The target is the growth inhibitor PemK from Burkholderiaceae.

Target sequence: MDDGIPEAGEVWWVQLAPTMGAEQSGKRPFLVISPKAVNGVIHRVIGVTISRTNHEWQTEIPLSTLPEPCVAQADQIRSVDIEARNAEFRGHKVTEAELESVREAVRPLIGL

Starting binder: SRRERYRRFINFLIERIKNPDIAEVLQEIVDNPRSDEELEEAIRAFVDAFGWLSEPLRELRDALEQ

The predicted pose of the binder on its target:
């Protein structure tokens, strides 16, 4: 719960662009979709980026948990090293239904 | 051993995966586990989360349920 290991459904702010010095903030909201059991075993999590721009694509899943309207971008799946990217949890979780919708959208795209 | 079978199966999947981020996670599951239990737990969790849409992952899930 509060052991610092990301759980599926949590929104974490991660640095997706490299920053040398203090030139810019690169933190973006990132929805964790990999389960805690994976996240706690390896130093990476799997998730998707979150954007305020909704193109109404099938890969965009509306989310209700953040203060502004936004979508999870299932086609923007990423693995993220949670320590190297200064990942920060600010208390937001998506609903279980939203998490499942994102996972279902991701599954055909991973090429398995 | 069971661990060795799972490791070989994961290596087989890595060769077929088109998504580099997923392949990287699978590679770390193969390379970094400290124990057989840690390896199996990570594989089960991965398969439970992502595995229902492809035949090789369904086969692995079926084997895990045996």
């Amino acid at each position: 719960m509060d052991d610092g290991i990301p759980e599926a459904g949590e929104v974490w702010w991660v640095q997706l662009a490299p920053t040398m010095g203090a030139e810019q903030s690169g933190k973006r909201p990132f929805l964790v979709i990999s389960p805690k059991a994976v996240n706690g075993v390896i130093h990476r999590v799997i998730g998707v980026t979150i954007s305020r721009t909704n193109h109404e694509w099938q890969t965009e899943i509306p989310l209700s948990t953040l203060p502004e309207p936004c979508v999870a971008q299932a086609d923007q799946i990423r693995s993220v090293d949670i320590e190297a990217r200064n990942a920060e949890f600010r208390g937001h979780k998506v609903t279980e239904a939203e998490l499942e919708s994102v996972r279902e959208a991701v599954r055909p795209l991973i090429g398995l | 051993s069971r661990r060795e079978r799972y490791r070989r199966f994961i290596n087989f999947l890595i060769e077929r995966i088109k998504n580099p981020d997923i392949a990287e996670v699978l590679q770390e599951i193969v390379d970094n586990p400290r124990s057989d239990e840690e390896l199996e737990e990570a594989i089960r969790a991965f398969v439970d989360a992502f595995g229902w849409l492809s035949e090789p992952l369904r086969e692995l899930r079926d084997a895990l349920e045996q």

Every structure and effect described here is a computed prediction, and none has been confirmed by experiment.

What does L53F do to the starting binder, our first reference for comparison? L53 sits in a loop against the target's R107 and P108. Predicted binding is about the same, so the reference stays. Phenylalanine keeps R107 but loses P108, suggesting that an aromatic ring adds little here.

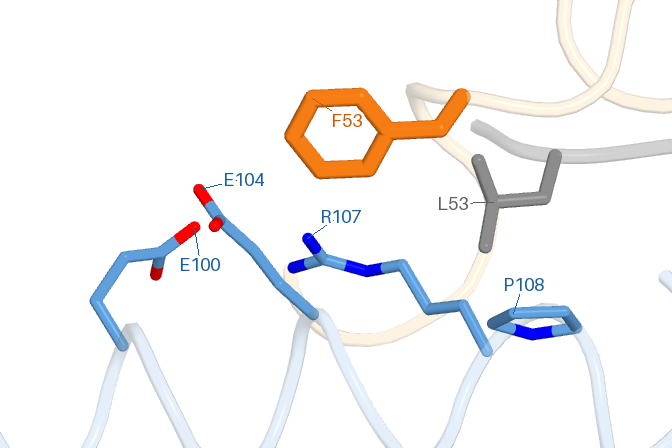
L53F near the target's R107 and P108, with the old side chain gray, the new one orange and target residues blue. Only one of the repeated predictions is pictured each time, with dashes for its possible hydrogen bonds; the text counts only contacts that most of the models share.

How does V25W+A42Y+F50W fare? V25, in helix 2, touches the target's I42 and I46. In helix 3, A42 meets the target's V41, and F50 its I33, S34 and I46. The candidate is expected to be a weaker binder and has no reliable placement. Enlarging all three may crowd the interface, though no single mutation can be blamed.

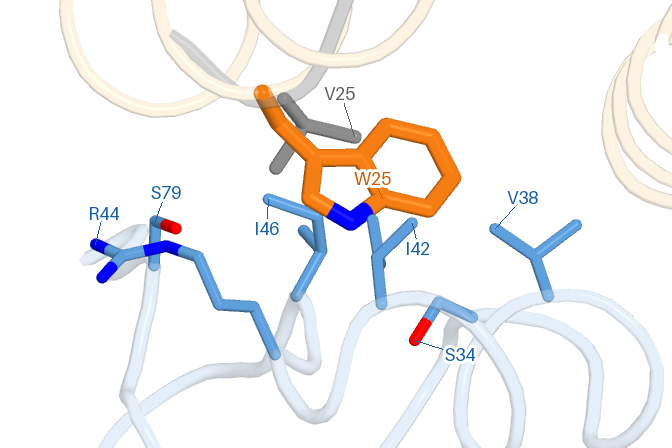
V25W with the target's V38, I42, R44 and I46.

What happens with E24R? This helix 2 glutamate forms a salt bridge with the target's R44 and a hydrogen bond to its S79. The modelled interface scarcely changes in quality. Arginine loses both bonds yet lies against R44 despite their like charges, so those bonds appear dispensable.

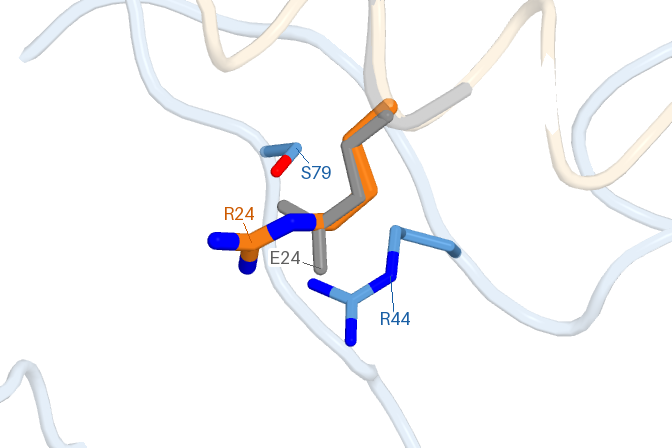
E24R with the target's R44 and S79.

And E28R+L53H+R61K? E28 rests on the target's I42 and R44, L53 on its R107 and P108, and R61, in helix 4, makes no lasting contact. Predicted binding holds level, leaving the reference in place. Arginine keeps position 28's partners, while histidine keeps only R107. The binder's E24 loses its salt bridge, perhaps offset by a new backbone hydrogen bond from F50 to R107.

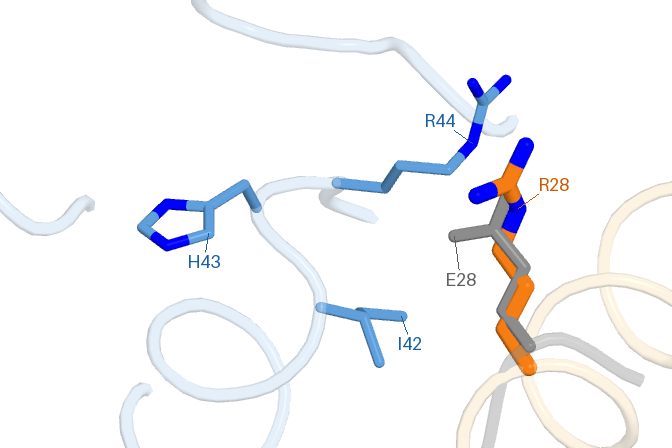
E28R with the target's I42, H43 and R44.

What comes of E24K+F46A+A49V? E24 pairs with the target's R44, and F46 grazes its V38 and I46. A49 sits on the target's P35 and hydrogen-bonds through its backbone to R107. The combination is predicted to impair binding, and no dependable complex emerges. Removing the F46 ring might loosen the binder's own packing, but the effects cannot be separated.

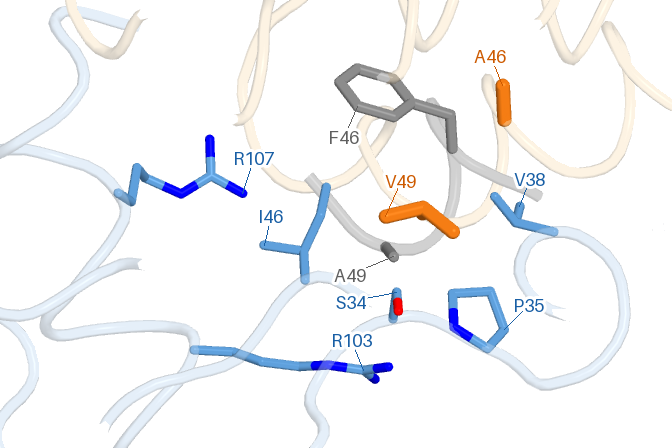
A49V and F46A with the target's P35, V38, I46 and R107.

What about V25I alone? The valine lies against the target's I42 and I46. The modelled interface deteriorates, and the binder's position becomes uncertain. Isoleucine is only one carbon larger, so this hydrophobic spot probably has little spare room.

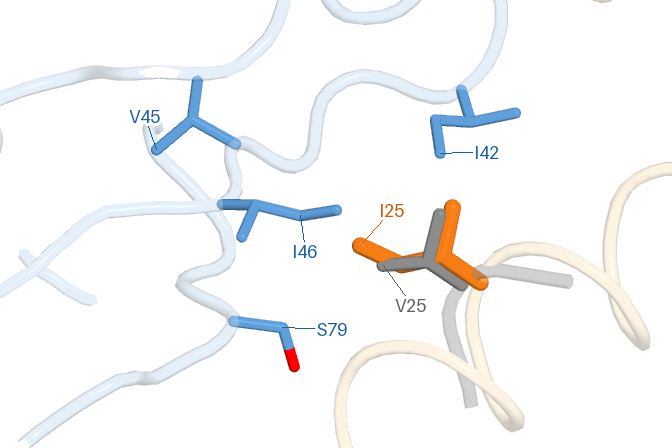
V25I with the target's I42 and I46.

How does helix 3 take E41V+A45I+A49E? E41 touches the target's A37, while A45 and A49 both touch its P35. This is expected to be a weaker binder, with no trustworthy pose. Larger side chains may hold the helix away from P35, although that is a guess with three mutations together.

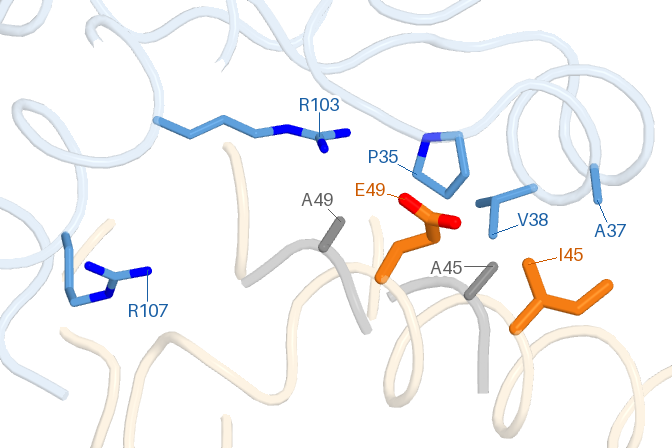
A45I and A49E with the target's P35, A37 and R107.

What is the effect of S54P? The serine, at the start of helix 4, touches the target's final residue, L112. The mutation is predicted to improve binding and becomes the reference. Proline itself makes no steady contact, but the binder's W52 gains contact with P108 and a backbone hydrogen bond with L112, and its I29 reaches the target's I42. Some contacts lapse, including L57's with L112. Proline restricts the backbone and may set the preceding loop in a more useful shape.

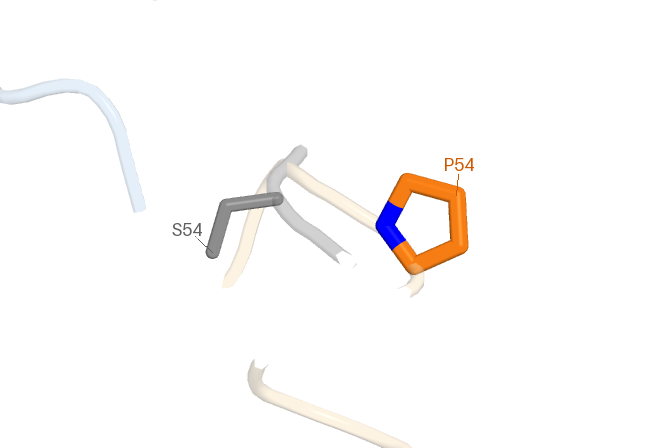
S54P, with the old binder laid onto the new pose and no target residue close enough to draw.

Where does E38R lead? This helix 3 glutamate leans on the target's V41. The modelled interface deteriorates, with no convincing placement. The old contact does not explain why reversing the charge should matter.

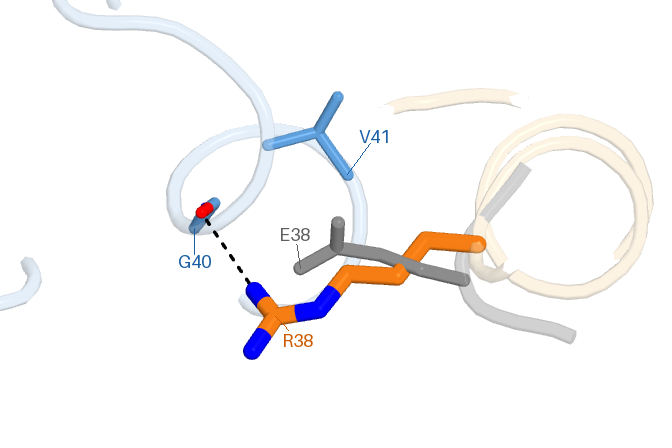
E38R with the target's G40 and V41.

And A42K? In the current reference, the alanine faces the target's V38. The candidate is expected to be a much weaker binder and cannot be positioned reliably. A long, charged lysine probably suits neither the space nor the nonpolar surface.

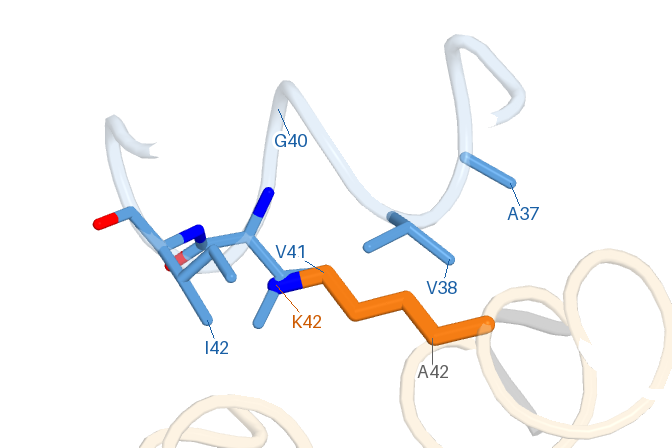
A42K laid onto the earlier design's pose, near the target's V38, V41 and I42.

What does E24D do? The glutamate still forms its salt bridge with the target's R44. Predicted binding is essentially unchanged, and the mutation is not kept. The shorter aspartate has no steady contact. The binder's W52 loses its backbone bond with L112 while K18 gains one with the target's I110, possibly an even trade.

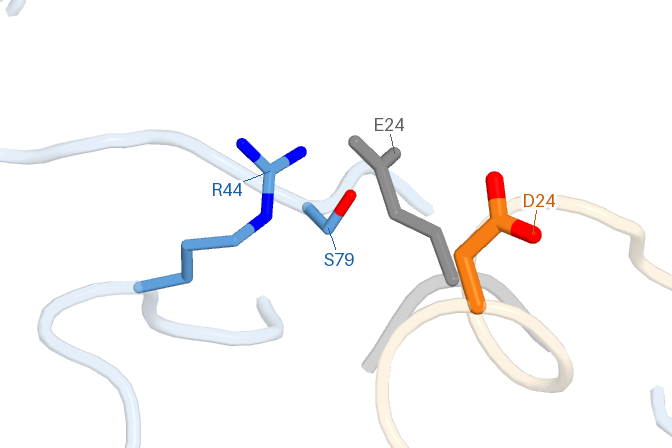
E24D with the target's R44 and S79.

How about G51V? This loop glycine only brushes the target's R107 and L112. The modelled interface improves, making this the reference. Valine packs against L112, and the binder's I17 gains the target's I110, though F46 loses L112. Offering a nonpolar side chain to the leucine is the likely benefit.

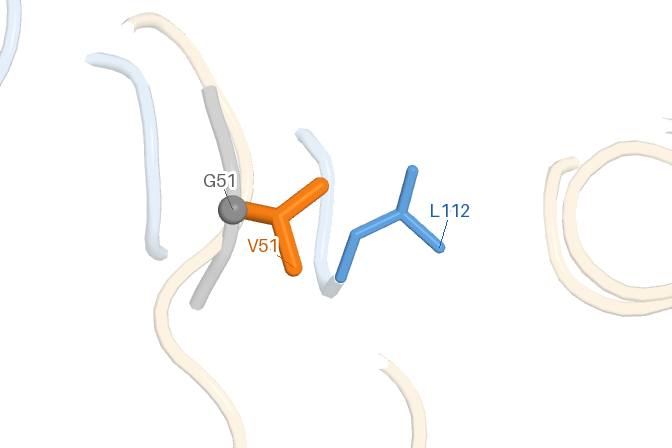
G51V with the target's L112.

What follows from E24A? The glutamate both rests on the target's R44 and pairs with its charge. The mutation is predicted to impair binding, and alanine makes no steady contact. Yet arginine and aspartate also gave up the salt bridge without penalty. A polar side chain may be what matters, but the contacts do not settle it.

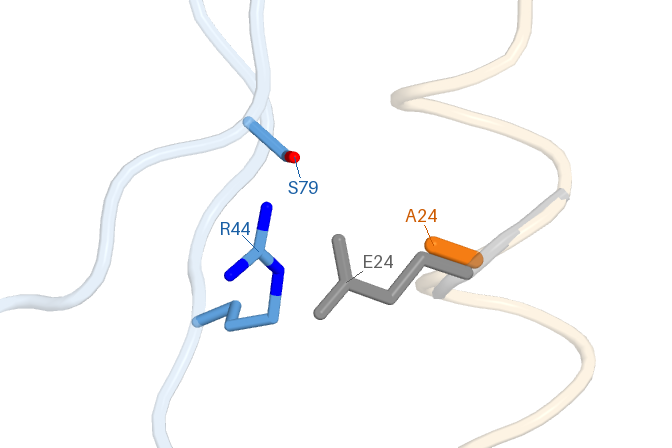
E24A with the target's R44 and S79.

What does F50L bring? The ring touches the target's I33, S34, I46 and I110. A much weaker binder is expected. Leucine no longer reaches I110, and the binder's W52 and L53 lose their backbone hydrogen bonds with L112. The larger ring seems to fill this patch and position the loop that follows.

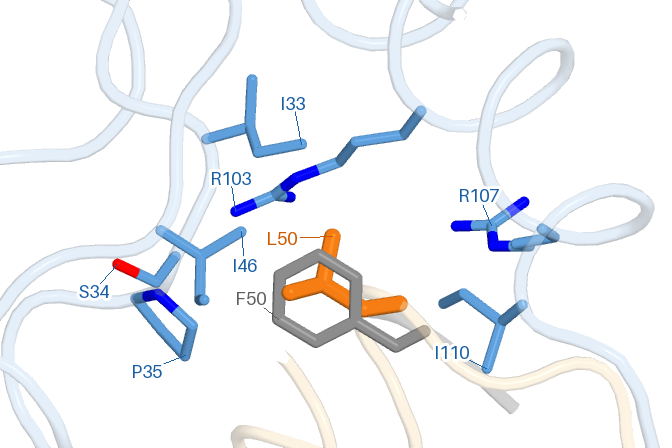
F50L with the target's I33, S34, I46 and I110.

How does I17V+N32A+E38R turn out? I17, in a loop, touches the target's I110 and L112. N32, in another loop, skims its V41 and I42, and E38 leans on V41. The set is predicted to improve binding greatly and becomes the reference. Valine keeps only L112, while the new alanine and arginine make just glancing contact. The gain may be indirect: the binder's R34 now packs on the target's V41 and hydrogen-bonds to its backbone, and F46 regains L112. No single mutation can take the credit, and E38R alone was unfavorable in an earlier reference, so context seems to matter.

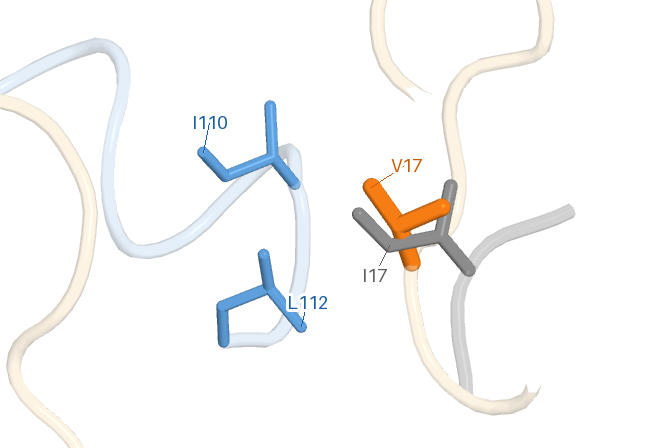
I17V with the target's I110 and L112.

What about A49T? The alanine now touches the target's P35 and R103, with a backbone hydrogen bond to R107. The modelled interface is about as good, so the reference stands. Threonine preserves these contacts, suggesting room for a slightly larger side chain.

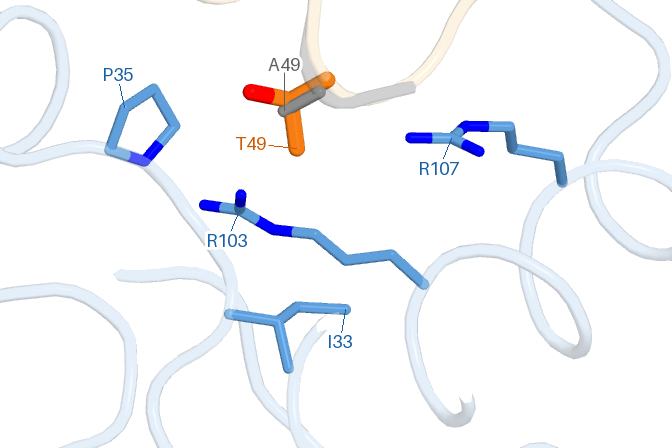
A49T with the target's P35, R103 and R107.

And D36A? This helix 3 aspartate has no lasting contact with the target. Predicted binding stays much the same, and the mutation is left behind. Alanine makes no contact either, as fits a position outside the interface.

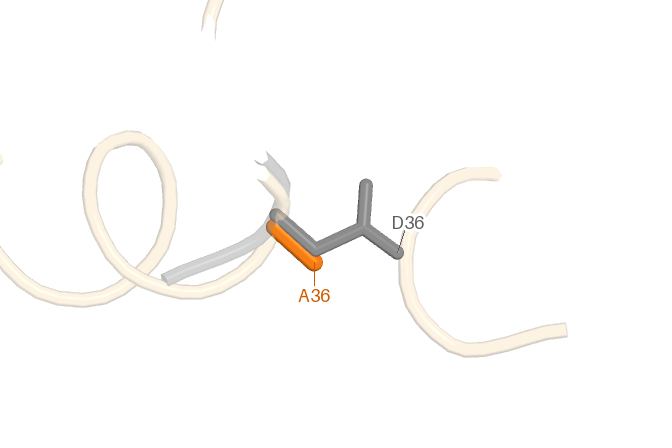
D36A, with no target residue close enough to draw.

What results from R38Y+A45G+F50L? R38 grazes the target's G40 and V41, A45 sits on its P35, and F50 spans its I33, S34, I46 and I110. The modelled interface deteriorates sharply, leaving no credible pose. F50L was very costly alone and could account for this, while glycine may also loosen the helix.

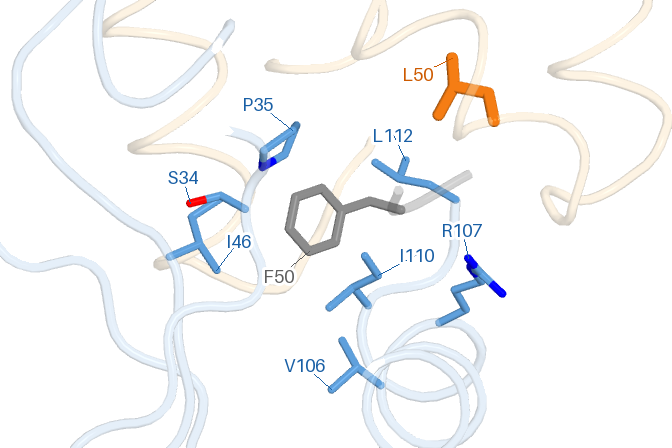
F50L laid onto the earlier design's pose, near the target's S34, I46 and I110.

What is the effect of I22R? This helix 2 isoleucine nestles among the target's I46, I77 and I110. The mutation is predicted to impair binding severely, and no reliable complex forms. Burying a charge among these isoleucines is the probable cause.

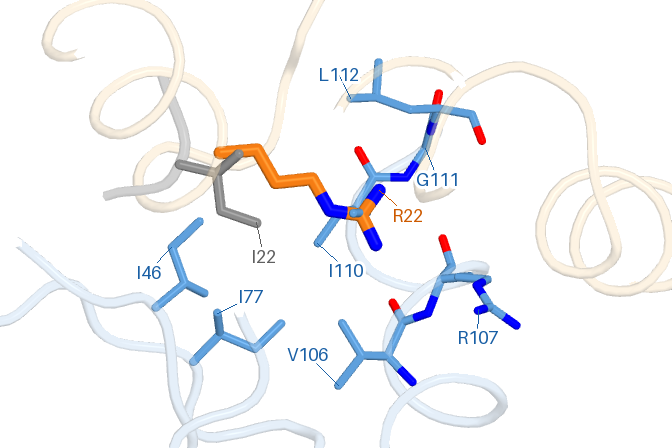
I22R laid onto the earlier design's pose, near the target's I46, I77 and I110.

The best design carries I17V+N32A+E38R+G51V+S54P. It has a confidently modelled interface and is expected to be a much stronger binder than the start.

Final binder: SRRERYRRFINFLIERVKNPDIAEVLQEIVDAPRSDERLEEAIRAFVDAFVWLPEPLRELRDALEQ

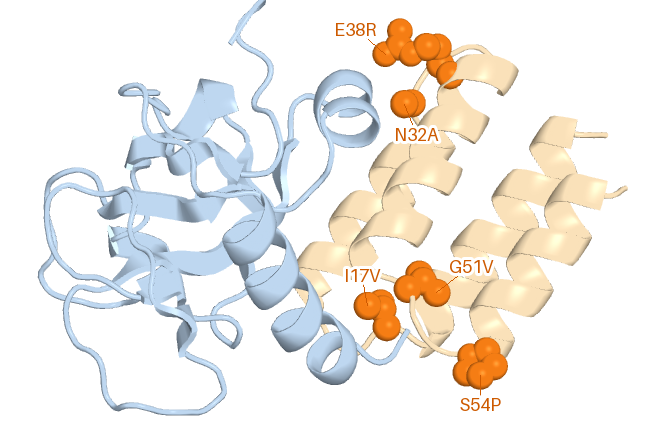
The final complex, with the target pale blue, the binder pale orange and side chains that differ from the start shown as orange spheres.

For PemK, the predictions favor a closely fitted hydrophobic center: the binder's I22 against the target's I46, I77 and I110, V25 against its I42 and I46, and the F50 ring reaching from I33 to I110. They also favor enclosing the target's L112, with valine at binder position 51, backbone hydrogen bonds from W52 and L53, and proline at 54. Small side chains appear to suit binder positions 42, 45 and 49, although 45 was never changed alone.

Around the edge, the best model pairs the binder's D21 with the target's S79, E24 and E28 with its R44, and R34 with the backbone of its V41. Position 24 accepts either charge but fares worse as alanine. The predictions argue most strongly against a long, charged side chain at 22 or 42 and leucine in place of F50, and they also discourage extra bulk at 25.